# Side-chain swaps in a nanobody designed against an LprI domain

The target was the lysozyme inhibitor LprI N-terminal domain-containing protein from *Helicobacter canis*.

Target sequence: MCIAKAGFYVLMCSLCSLRADVEFRSSWQGHYTHKAHKDYTIAIKSCANNLCTLIITKDTKDSTPKLIYQATLRLLDYTRAEVDSACDFALETHLLESSELQIPLHLAITKNTCLQEAPLQVSPHPNKKSNMWERVVVYPSFDCAKARTNNERSICTSTSLTTPLQDIVLNDIYALLLQSLPKQARKSLKASQKQWLSELMLCDGDEQCIAQGYKARIFELENLYASYL

Starting nanobody, numbered sequentially along the chain: QVKLEESGGGLVQAGGSLRLSCAASGSLFFLKRVGWFRQAPGKEREFVADIELYSNKTYYADSVKGRFTIYRDNYKNTVYLQMNSLKPEDTAVYYCNAIFKFTQREYWGQGTQVTVSS

Backbone model:
């Protein structure tokens, strides 16, 4: 039981705080652009333990974009995040369009005392998606610079968001299951995941095959979660 | 099975307040929406409120709008229904309801009794 007196609650519950932190990265990781500010890019990447790297760049005539801002972004939940700094910079995700994956694809800046750049000021009251930053790249769960298989290369070069979103969603579900299931069920899950990956390799880079495989496995893993707990 | 555990019901005088809790046995990550329904004796179960977890959009029955507030705490995997200005007609068993993100499977809690005395 992780119950403590008010003054020492956090201290006495340190073992309870070791329970797995659920990553919200599927709602956040990616590359965002804005129709009104096409030369600026907001990137959210390397999310682990609800901390991400926030990088804002501006395209130049040169081949190398100019770094405008870099900070540690703390994910507060599926929809809210803020930088860990003395000044304020905060973000919200928005699900403006229904999708099969139910993952937000738009980003609003909700606080900014850190940066002077006009394109990065607080987003106007959102009544249309045109006032928001649009997620145009999703970073999958693996490092695309180290892609080895035809499936991985296909996911990394996809012009749609489908397979990279499916990949990060599936791996977030997998991580949650590993954290939630008892030891024997975790062993079985790991074995079935290995078998599933082996079967997915038969797609050999075919994006439609990959997407169908991910869709089916996401369904299976959610059913496993529902039936076991 | 996913378990939804309601708490916070009880007896309260008209005009009073209660906060209901719906604790999920797992992460809210798997859920698309969580809501509350209620059923008074001899009546059909009726919608009270729900919240879409990705958009934070909330929806309320006309009979409770302005008096009830639904909200979530992701760290506690819990959705709350704050019920203010309670009336005798709010007396019912309140049920938590959840819909899964991908399979769309629907789950119900066992209910918690709310009784508002005049």
């Amino acid at each position: 039981m992780c119950i403590a007196k008010a003054g020492f609650y956090v201290l006495m519950c340190s073992l309870c705080s070791l329970r797995a932190d659920v990553e919200f990265r599927s709602s956040w990781q990616g590359h965002y652009t804005h129709k009104a500010h096409k030369d600026y890019t907001i990137a959210i990447k390397s999310c682990a333990n609800n901390l991400c790297t926030l990088i804002i760049t501006k395209d130049t005539k040169d081949s190398t974009p100019k770094l405008i801002y870099q900070a540690t972004l703390r994910l507060l939940d599926y929809t809210r995040a803020e930088v860990d700094s003395a000044c304020d910079f905060a973000l919200e995700t928005h699900l403006l369009e229904s999708s099969e994956l139910q993952i937000p694809l738009h980003l609003a800046i909700t606080k900014n005392t850190c940066l002077q750049e006009a394109p990065l000021q607080v987003s106007p009251h959102p009544n249309k998606k045109s006032n928001m930053w649009e997620r145009v790249v999703v970073y999958p769960s693996f490092d695309c610079a180290k892609a080895r298989t035809n499936n991985e290369r296909s996911i990394c070069t996809s012009t749609s968001l489908t397979t990279p979103l499916q990949d990060i969603v599936l791996n977030d579900i997998y991580a949650l299951l590993l954290q939630s299931l008892p030891k024997q069920a975790r062993k079985s899950l790991k074995a079935s995941q290995k078998q599933w990956l082996s079967e997915l390799m038969l797609c050999d880079g075919d994006e439609q095959c990959i997407a169908q495989g991910y869709k089916a496995r996401i369904f299976e893993l959610e059913n496993l979660y529902a039936s076991y707990l | 099975q996913v378990k939804l555990e309601e708490s916070g019901g009880g007896l309260v005088q008209a005009g009073g307040s209660l906060r209901l809790s719906c604790a999920a046995s797992g992460s809210l990550f798997f859920l698309k929406r969580v809501g509350w329904f209620r059923q008074a004796p001899g009546k059909e179960r009726e919608f009270v409120a729900d919240i879409e977890l990705y958009s934070n959009k909330t929806y309320y029955a006309d009979s409770v709008k302005g008096r009830f507030t639904i909200y979530r705490d992701n760290y506690k995997n819990t959705v709350y229904l704050q019920m203010n200005s309670l009336k005798p007609e709010d007396t019912a068993v309140y049920y938590c309801n959840a819909i899964f993100k991908f399979t769309q499977r629907e789950y119900w809690g066992q209910g918690t009794q709310v009784t508002v005395s005049s």

All structures and outcomes here were computed predictions, not measurements.

## 1. F100->L

The binder's F100, in CDR3, lay against the target's helical residues E222, Y225 and A226. With F100->L, the binder was predicted to hold the target about as before. Leucine kept only E222, suggesting that the ring's wider reach added little. The starting design stayed.

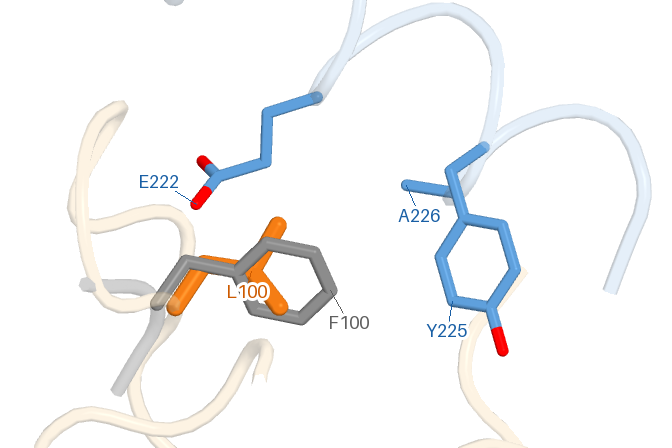
F100->L beside target E222, Y225 and A226, with the old side chain gray, the new one orange and target residues blue. The close-ups each come from a single predicted structure, whose polar contacts are dashed; the description keeps to bonds found in a majority of the models.

## 2. T103->F

T103, also in CDR3, nestled against target F219 and E222, hydrogen-bonding to E222 through both backbone and side chain. Given T103->F, the model expected greatly diminished binding and could not place the binder reliably. Phenylalanine has no hydroxyl and was probably too bulky so close to the helix. The swap was dropped.

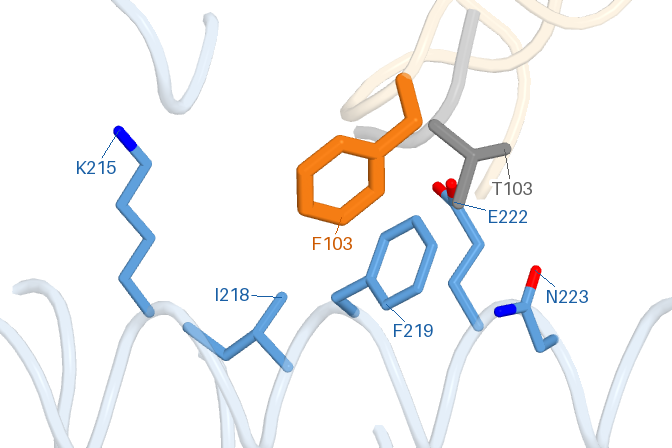
T103->F near target F219, E222 and N223.

## 3. N56->R

N56, in CDR2, hydrogen-bonded to T79 in a target loop. With N56->R, the binder was predicted to outrank the starting design, and it became the best design so far. Arginine rested against T79 without that bond, while binder V2 gained target L229 and binder F29 gained target E23. The benefit may have come from the long side chain or from this wider resettling.

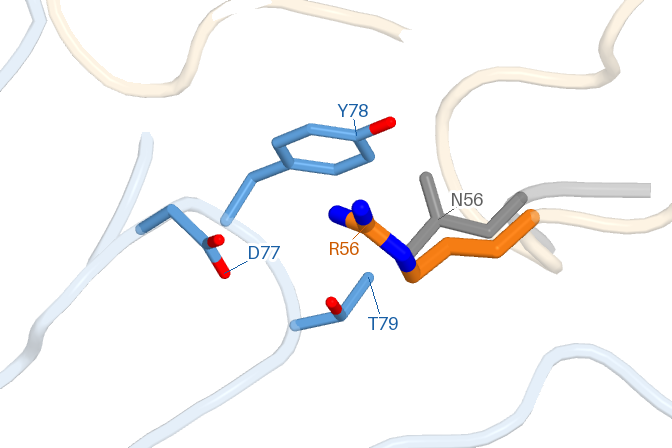
N56->R beside target D77, Y78 and T79.

## 4. F29->L

F29, in CDR1, now touched target E23 and I173, with a backbone hydrogen bond to E23. After F29->L, the modelled grip was looser, and phenylalanine stayed. Leucine reached I173 and L176 but lost E23. It suited those greasy helical residues chemically, but perhaps covered the site less well than a ring.

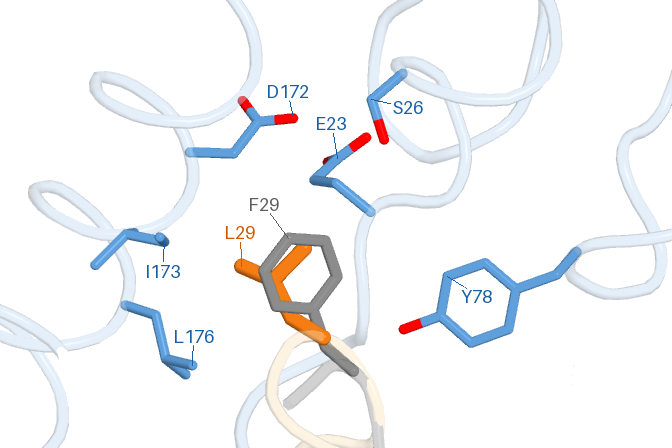
F29->L among target E23, I173 and L176.

## 5. K32->R

The binder's K32, in CDR1, leaned on Q102 in a target loop. Given K32->R, expected binding was essentially unaltered, so lysine remained. Arginine made the same contact, and the binder's N-terminus rearranged near target A226 and S227. Either long, positive side chain apparently served.

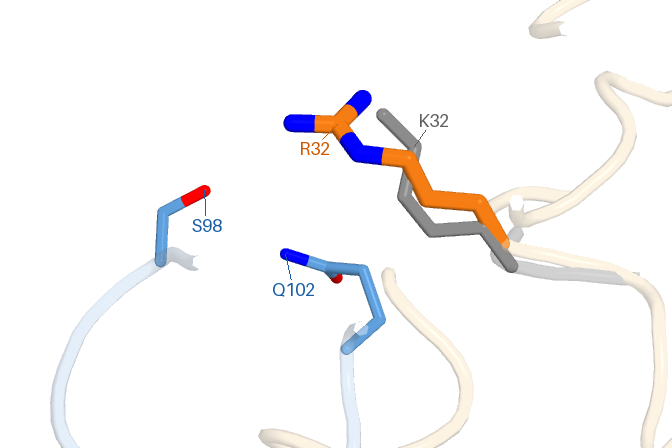
K32->R near target S98 and Q102.

## 6. K101->H and R105->N

In CDR3, K101 touched target Q102 and R105 hydrogen-bonded to target N223. With both swaps, the predicted ranking fell far below the best design so far, and neither was kept. Yet H101 bonded to the backbone of target L101 and Q102, and N105 still bonded to N223. Binder F29 lost target E23, but the contacts hardly explained such a fall. Removing positive charge near the target's glutamates may have contributed.

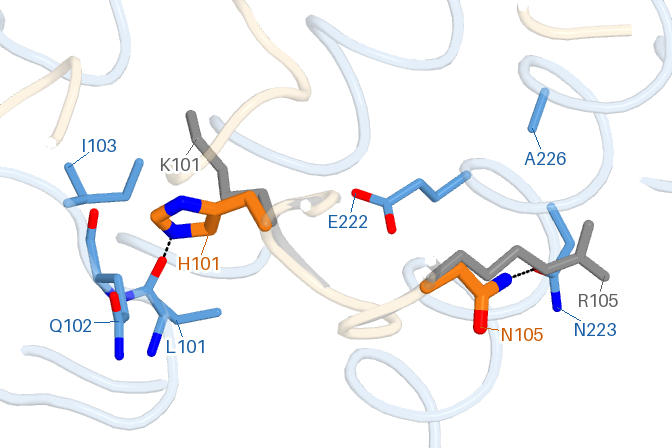
K101->H and R105->N near target L101, Q102 and N223.

## 7. F102->Y and R105->Y

The binder's F102 sat among target L101, I173, I218 and E222, its backbone bonded to E222, while R105 bonded to target N223. Once both became tyrosine, predicted binding stayed about the same, and the pair was set aside. Y102 kept its neighbors, added V169 and bonded to the L101 backbone, and Y105 still bonded to N223. Preserving the ring at 102 and a hydrogen-bonding group at 105 was probably enough.

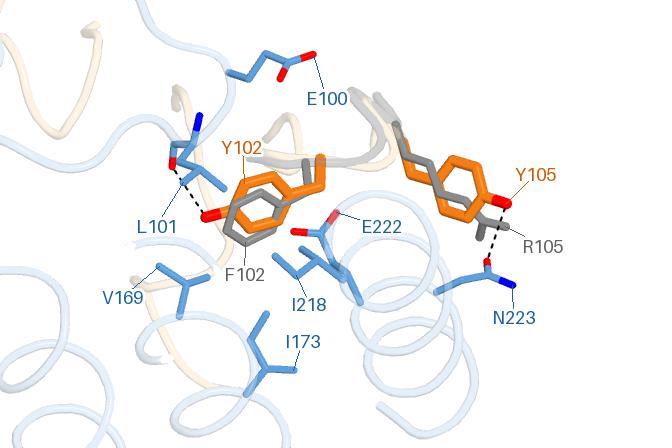
F102->Y and R105->Y near target L101, I173, I218, E222 and N223.

## 8. Y54->F

Y54, in CDR2, lay against the target's loop residues Y78 and L95. Given Y54->F, the model expected little change in binding, and tyrosine stayed. Phenylalanine kept both neighbors and added T79, so the hydroxyl seemed dispensable.

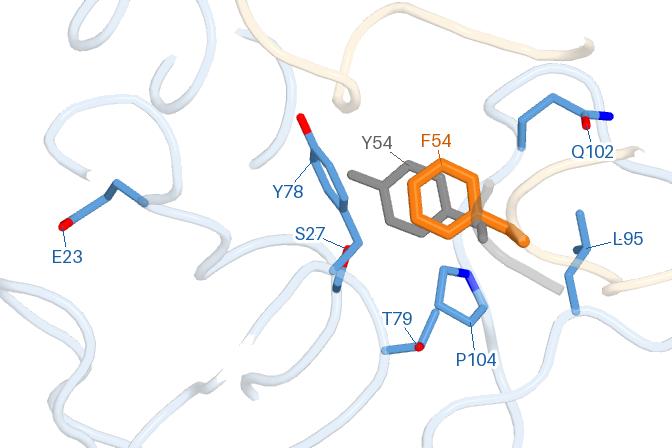
Y54->F beside target Y78, T79 and L95.

## 9. Y54->N

This variant replaced the same ring, still against target Y78 and L95, with a small amide. With Y54->N, the binder was predicted to rank alongside the best design so far, which stood. Asparagine lost Y78, kept L95 and bonded to the backbone of target Q102. A polar contact could apparently stand in for aromatic packing here.

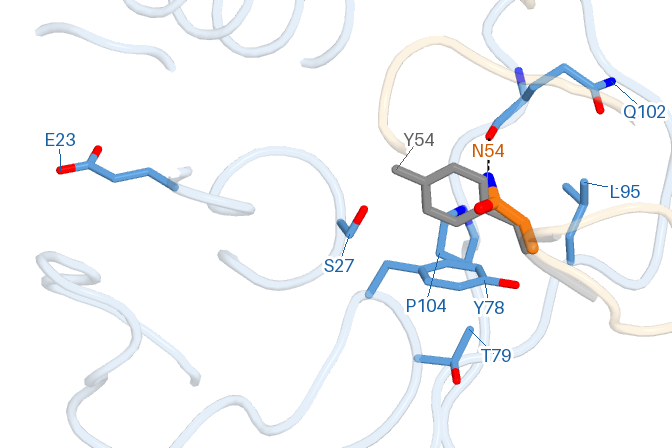
Y54->N near target Y78, L95 and Q102.

## 10. E52->V and K101->H

E52, in CDR2, had no consistent target partner, while K101 touched target Q102. After these swaps, predicted binding was far weaker, with no trustworthy placement, and both were discarded. Histidine at 101 had now featured in two poor variants, making it a suspect, but it was never tried alone.

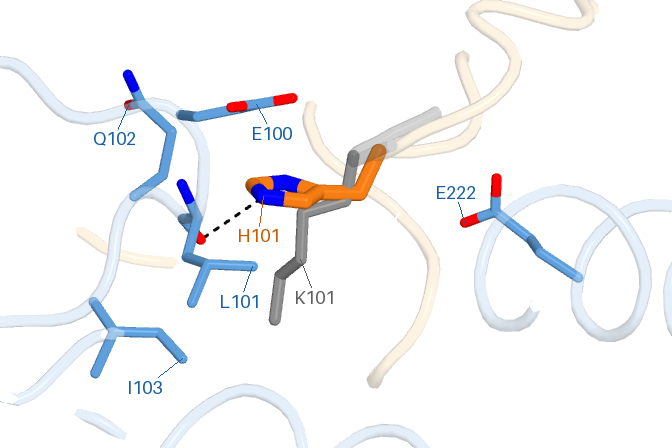
K101->H near target L101, Q102 and E222.

## 11. F29->N and F102->K

The binder's F29 touched target E23 and I173, and F102 sat among target L101, I173, I218 and E222. Given both swaps, the model expected much poorer binding and found no dependable arrangement. Polar side chains had replaced rings on a largely hydrophobic patch, a likely cause, though the blame could not be divided. Both rings stayed.

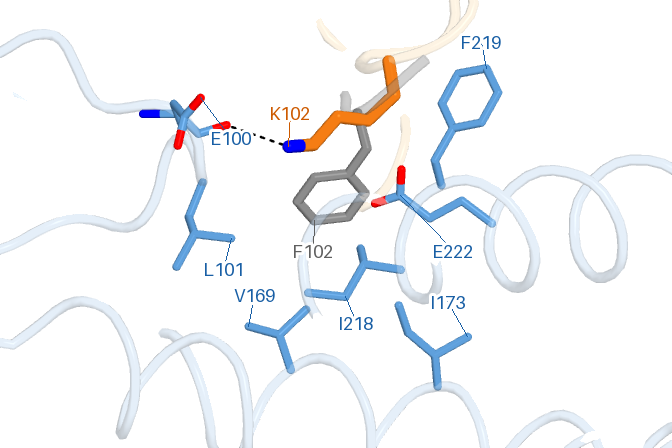
F102->K among target L101, V169, I173 and I218.

## 12. F29->W

Here F29, against target E23 and I173, was enlarged. With F29->W, the predicted ranking was about level with the best design so far, so phenylalanine remained. Tryptophan kept I173 and traded E23 for F24 and V169. Beside the leucine result, this suggested that a broad aromatic face mattered more than the E23 contact itself.

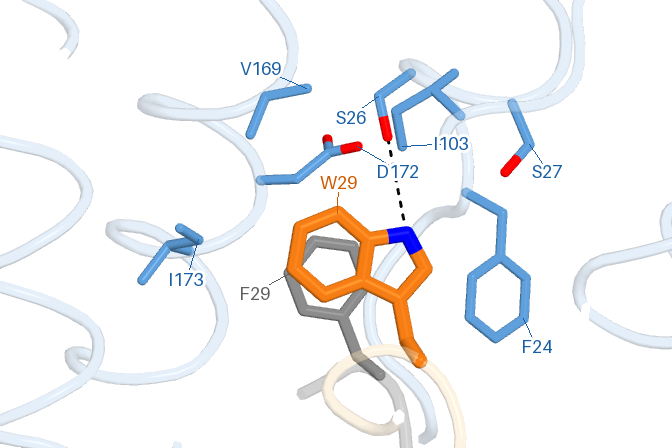
F29->W near target F24, V169 and I173.

## 13. F29->L and F30->T

Next to F29 and its target partners E23 and I173, the binder's F30 spanned target I173, L176, E222 and Y225. Once both rings were replaced, predicted binding was far looser and the binder's position uncertain. The pair was rejected. F29->L alone had cost less, so F30->T probably added to the damage by uncovering hydrophobic helical surface.

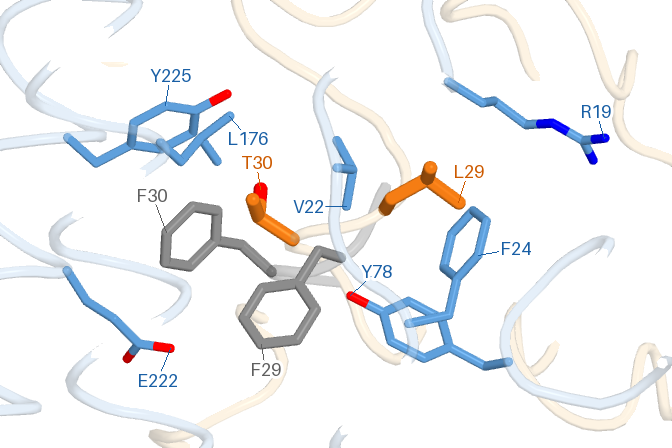
F29->L and F30->T near target L176, E222 and Y225.

## 14. Y54->R and K101->R

The binder's Y54 rested on target Y78 and L95, and K101 on target Q102. Given both arginines, the model expected improved binding, and this became the best design so far. R54 moved to Q102, while R101 kept Q102 and bonded to the backbone of target L101 and Q102. Arginine's reach and hydrogen-bond donors plausibly suited this loop, but neither swap was isolated. H101 had also bonded to that backbone in a poor variant, so such bonds were no guarantee.

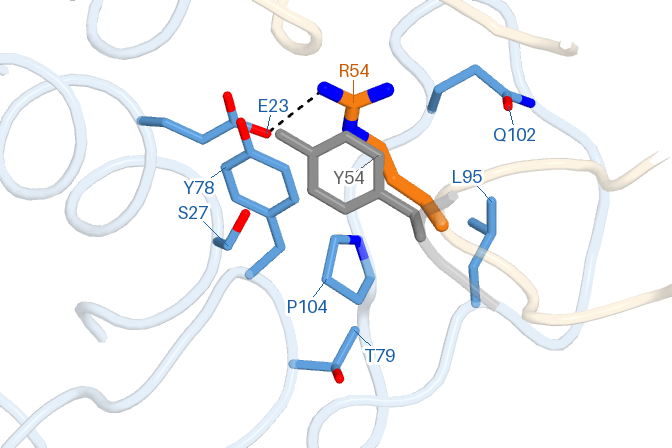
Y54->R near target E23, Y78, L95 and Q102.

## 15. L28->R

L28, in CDR1, touched target Y78. With L28->R, the binder was predicted to rank above the best design so far, and took its place. Arginine still lay against Y78, while binder R56 let go of target T79 and T93, and binder V2 lost a backbone bond to target L229. The contacts did not explain the gain, though attraction to the tyrosine ring or nearby target D21 was conceivable.

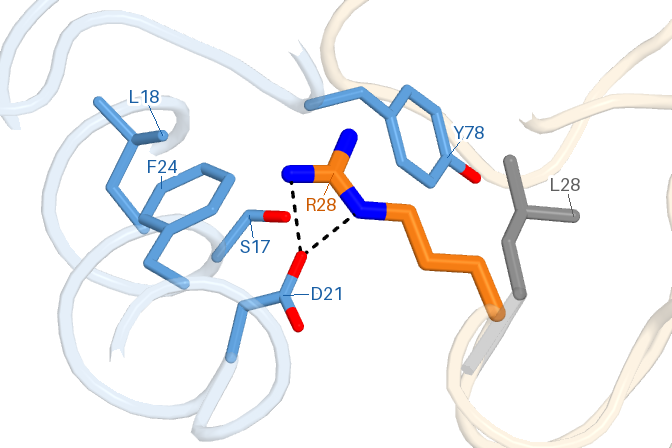
L28->R near target D21, F24 and Y78.

## 16. T103->Y

The binder's T103 still sat against target F219 and hydrogen-bonded to target E222. After T103->Y, the modelled binding was far weaker, without a credible docking position, and threonine stayed. Tyrosine offered a hydroxyl yet fared like phenylalanine, pointing to bulk as the problem.

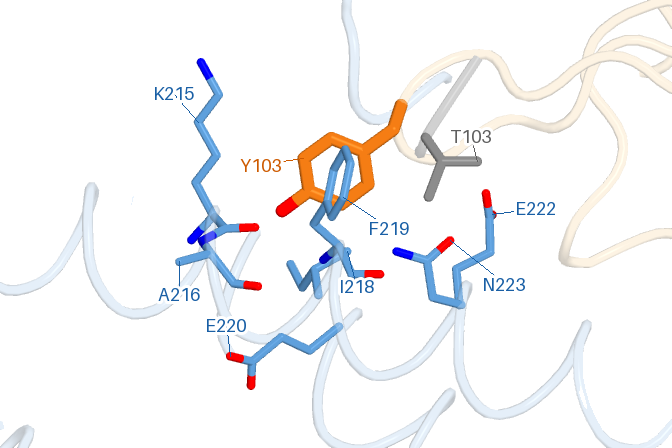
T103->Y laid onto the earlier design's pose, near target F219, E222 and N223.

## 17. R28->L and T103->S

The binder's R28 touched target Y78, and T103 touched target F219 and E222. Given both swaps, expected binding was diminished, and neither was kept. L28 found no lasting partner, while S103 preserved the E222 hydrogen bonds but lost F219. Undoing the helpful arginine could have accounted for the decline, so the cost of losing threonine's methyl remained uncertain.

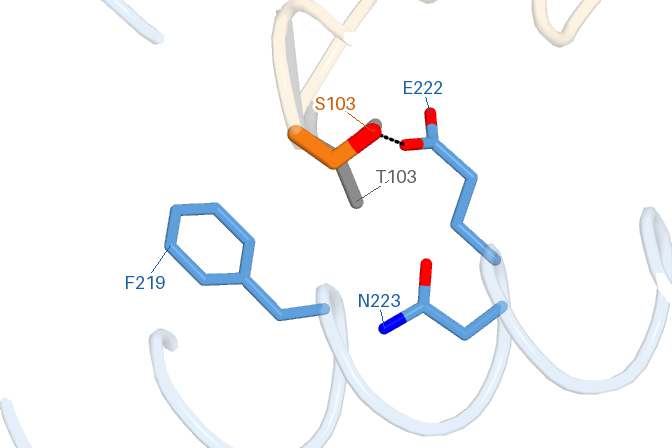
T103->S beside target F219, E222 and N223.

## The resulting design

The overall best was variant 15, carrying L28->R, Y54->R, N56->R and K101->R. It was predicted to bind far better than the start, with a confidently modelled interface in which both R54 and R101 formed salt bridges to target E23.

Final sequence: QVKLEESGGGLVQAGGSLRLSCAASGSRFFLKRVGWFRQAPGKEREFVADIELRSRKTYYADSVKGRFTIYRDNYKNTVYLQMNSLKPEDTAVYYCNAIFRFTQREYWGQGTQVTVSS

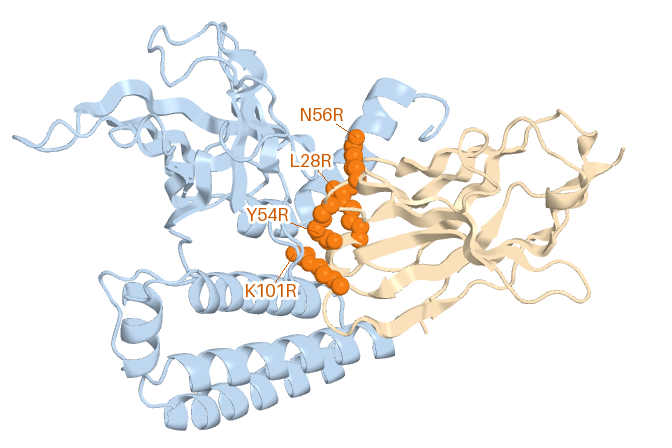
The final complex, with the target pale blue, the binder pale orange and the changed side chains as orange spheres.

## What this target wants

The predictions favored aromatic rings at binder positions 29, 30 and 102, covering the hydrophobic surface around target L101, V169, I173, L176, I218 and Y225. Tryptophan was tolerated at 29, as was tyrosine at 102 in a paired swap. Position 103 appeared to need a small side chain, with threonine bonding to target E222 and touching F219.

Around that core, the predictions favored arginine at binder 28 and 56, and at 54 and 101 as a pair, near target E23, Y78, T79 and Q102. Binder positions 32, 54 and 100 accepted substitutes, and 105 kept its bond to target N223 with every side chain tried.

The predictions argued against large rings at 103 and leucine at 29. Less certainly, since these came only in pairs, they disfavored polar replacements for the core aromatics and histidine at 101.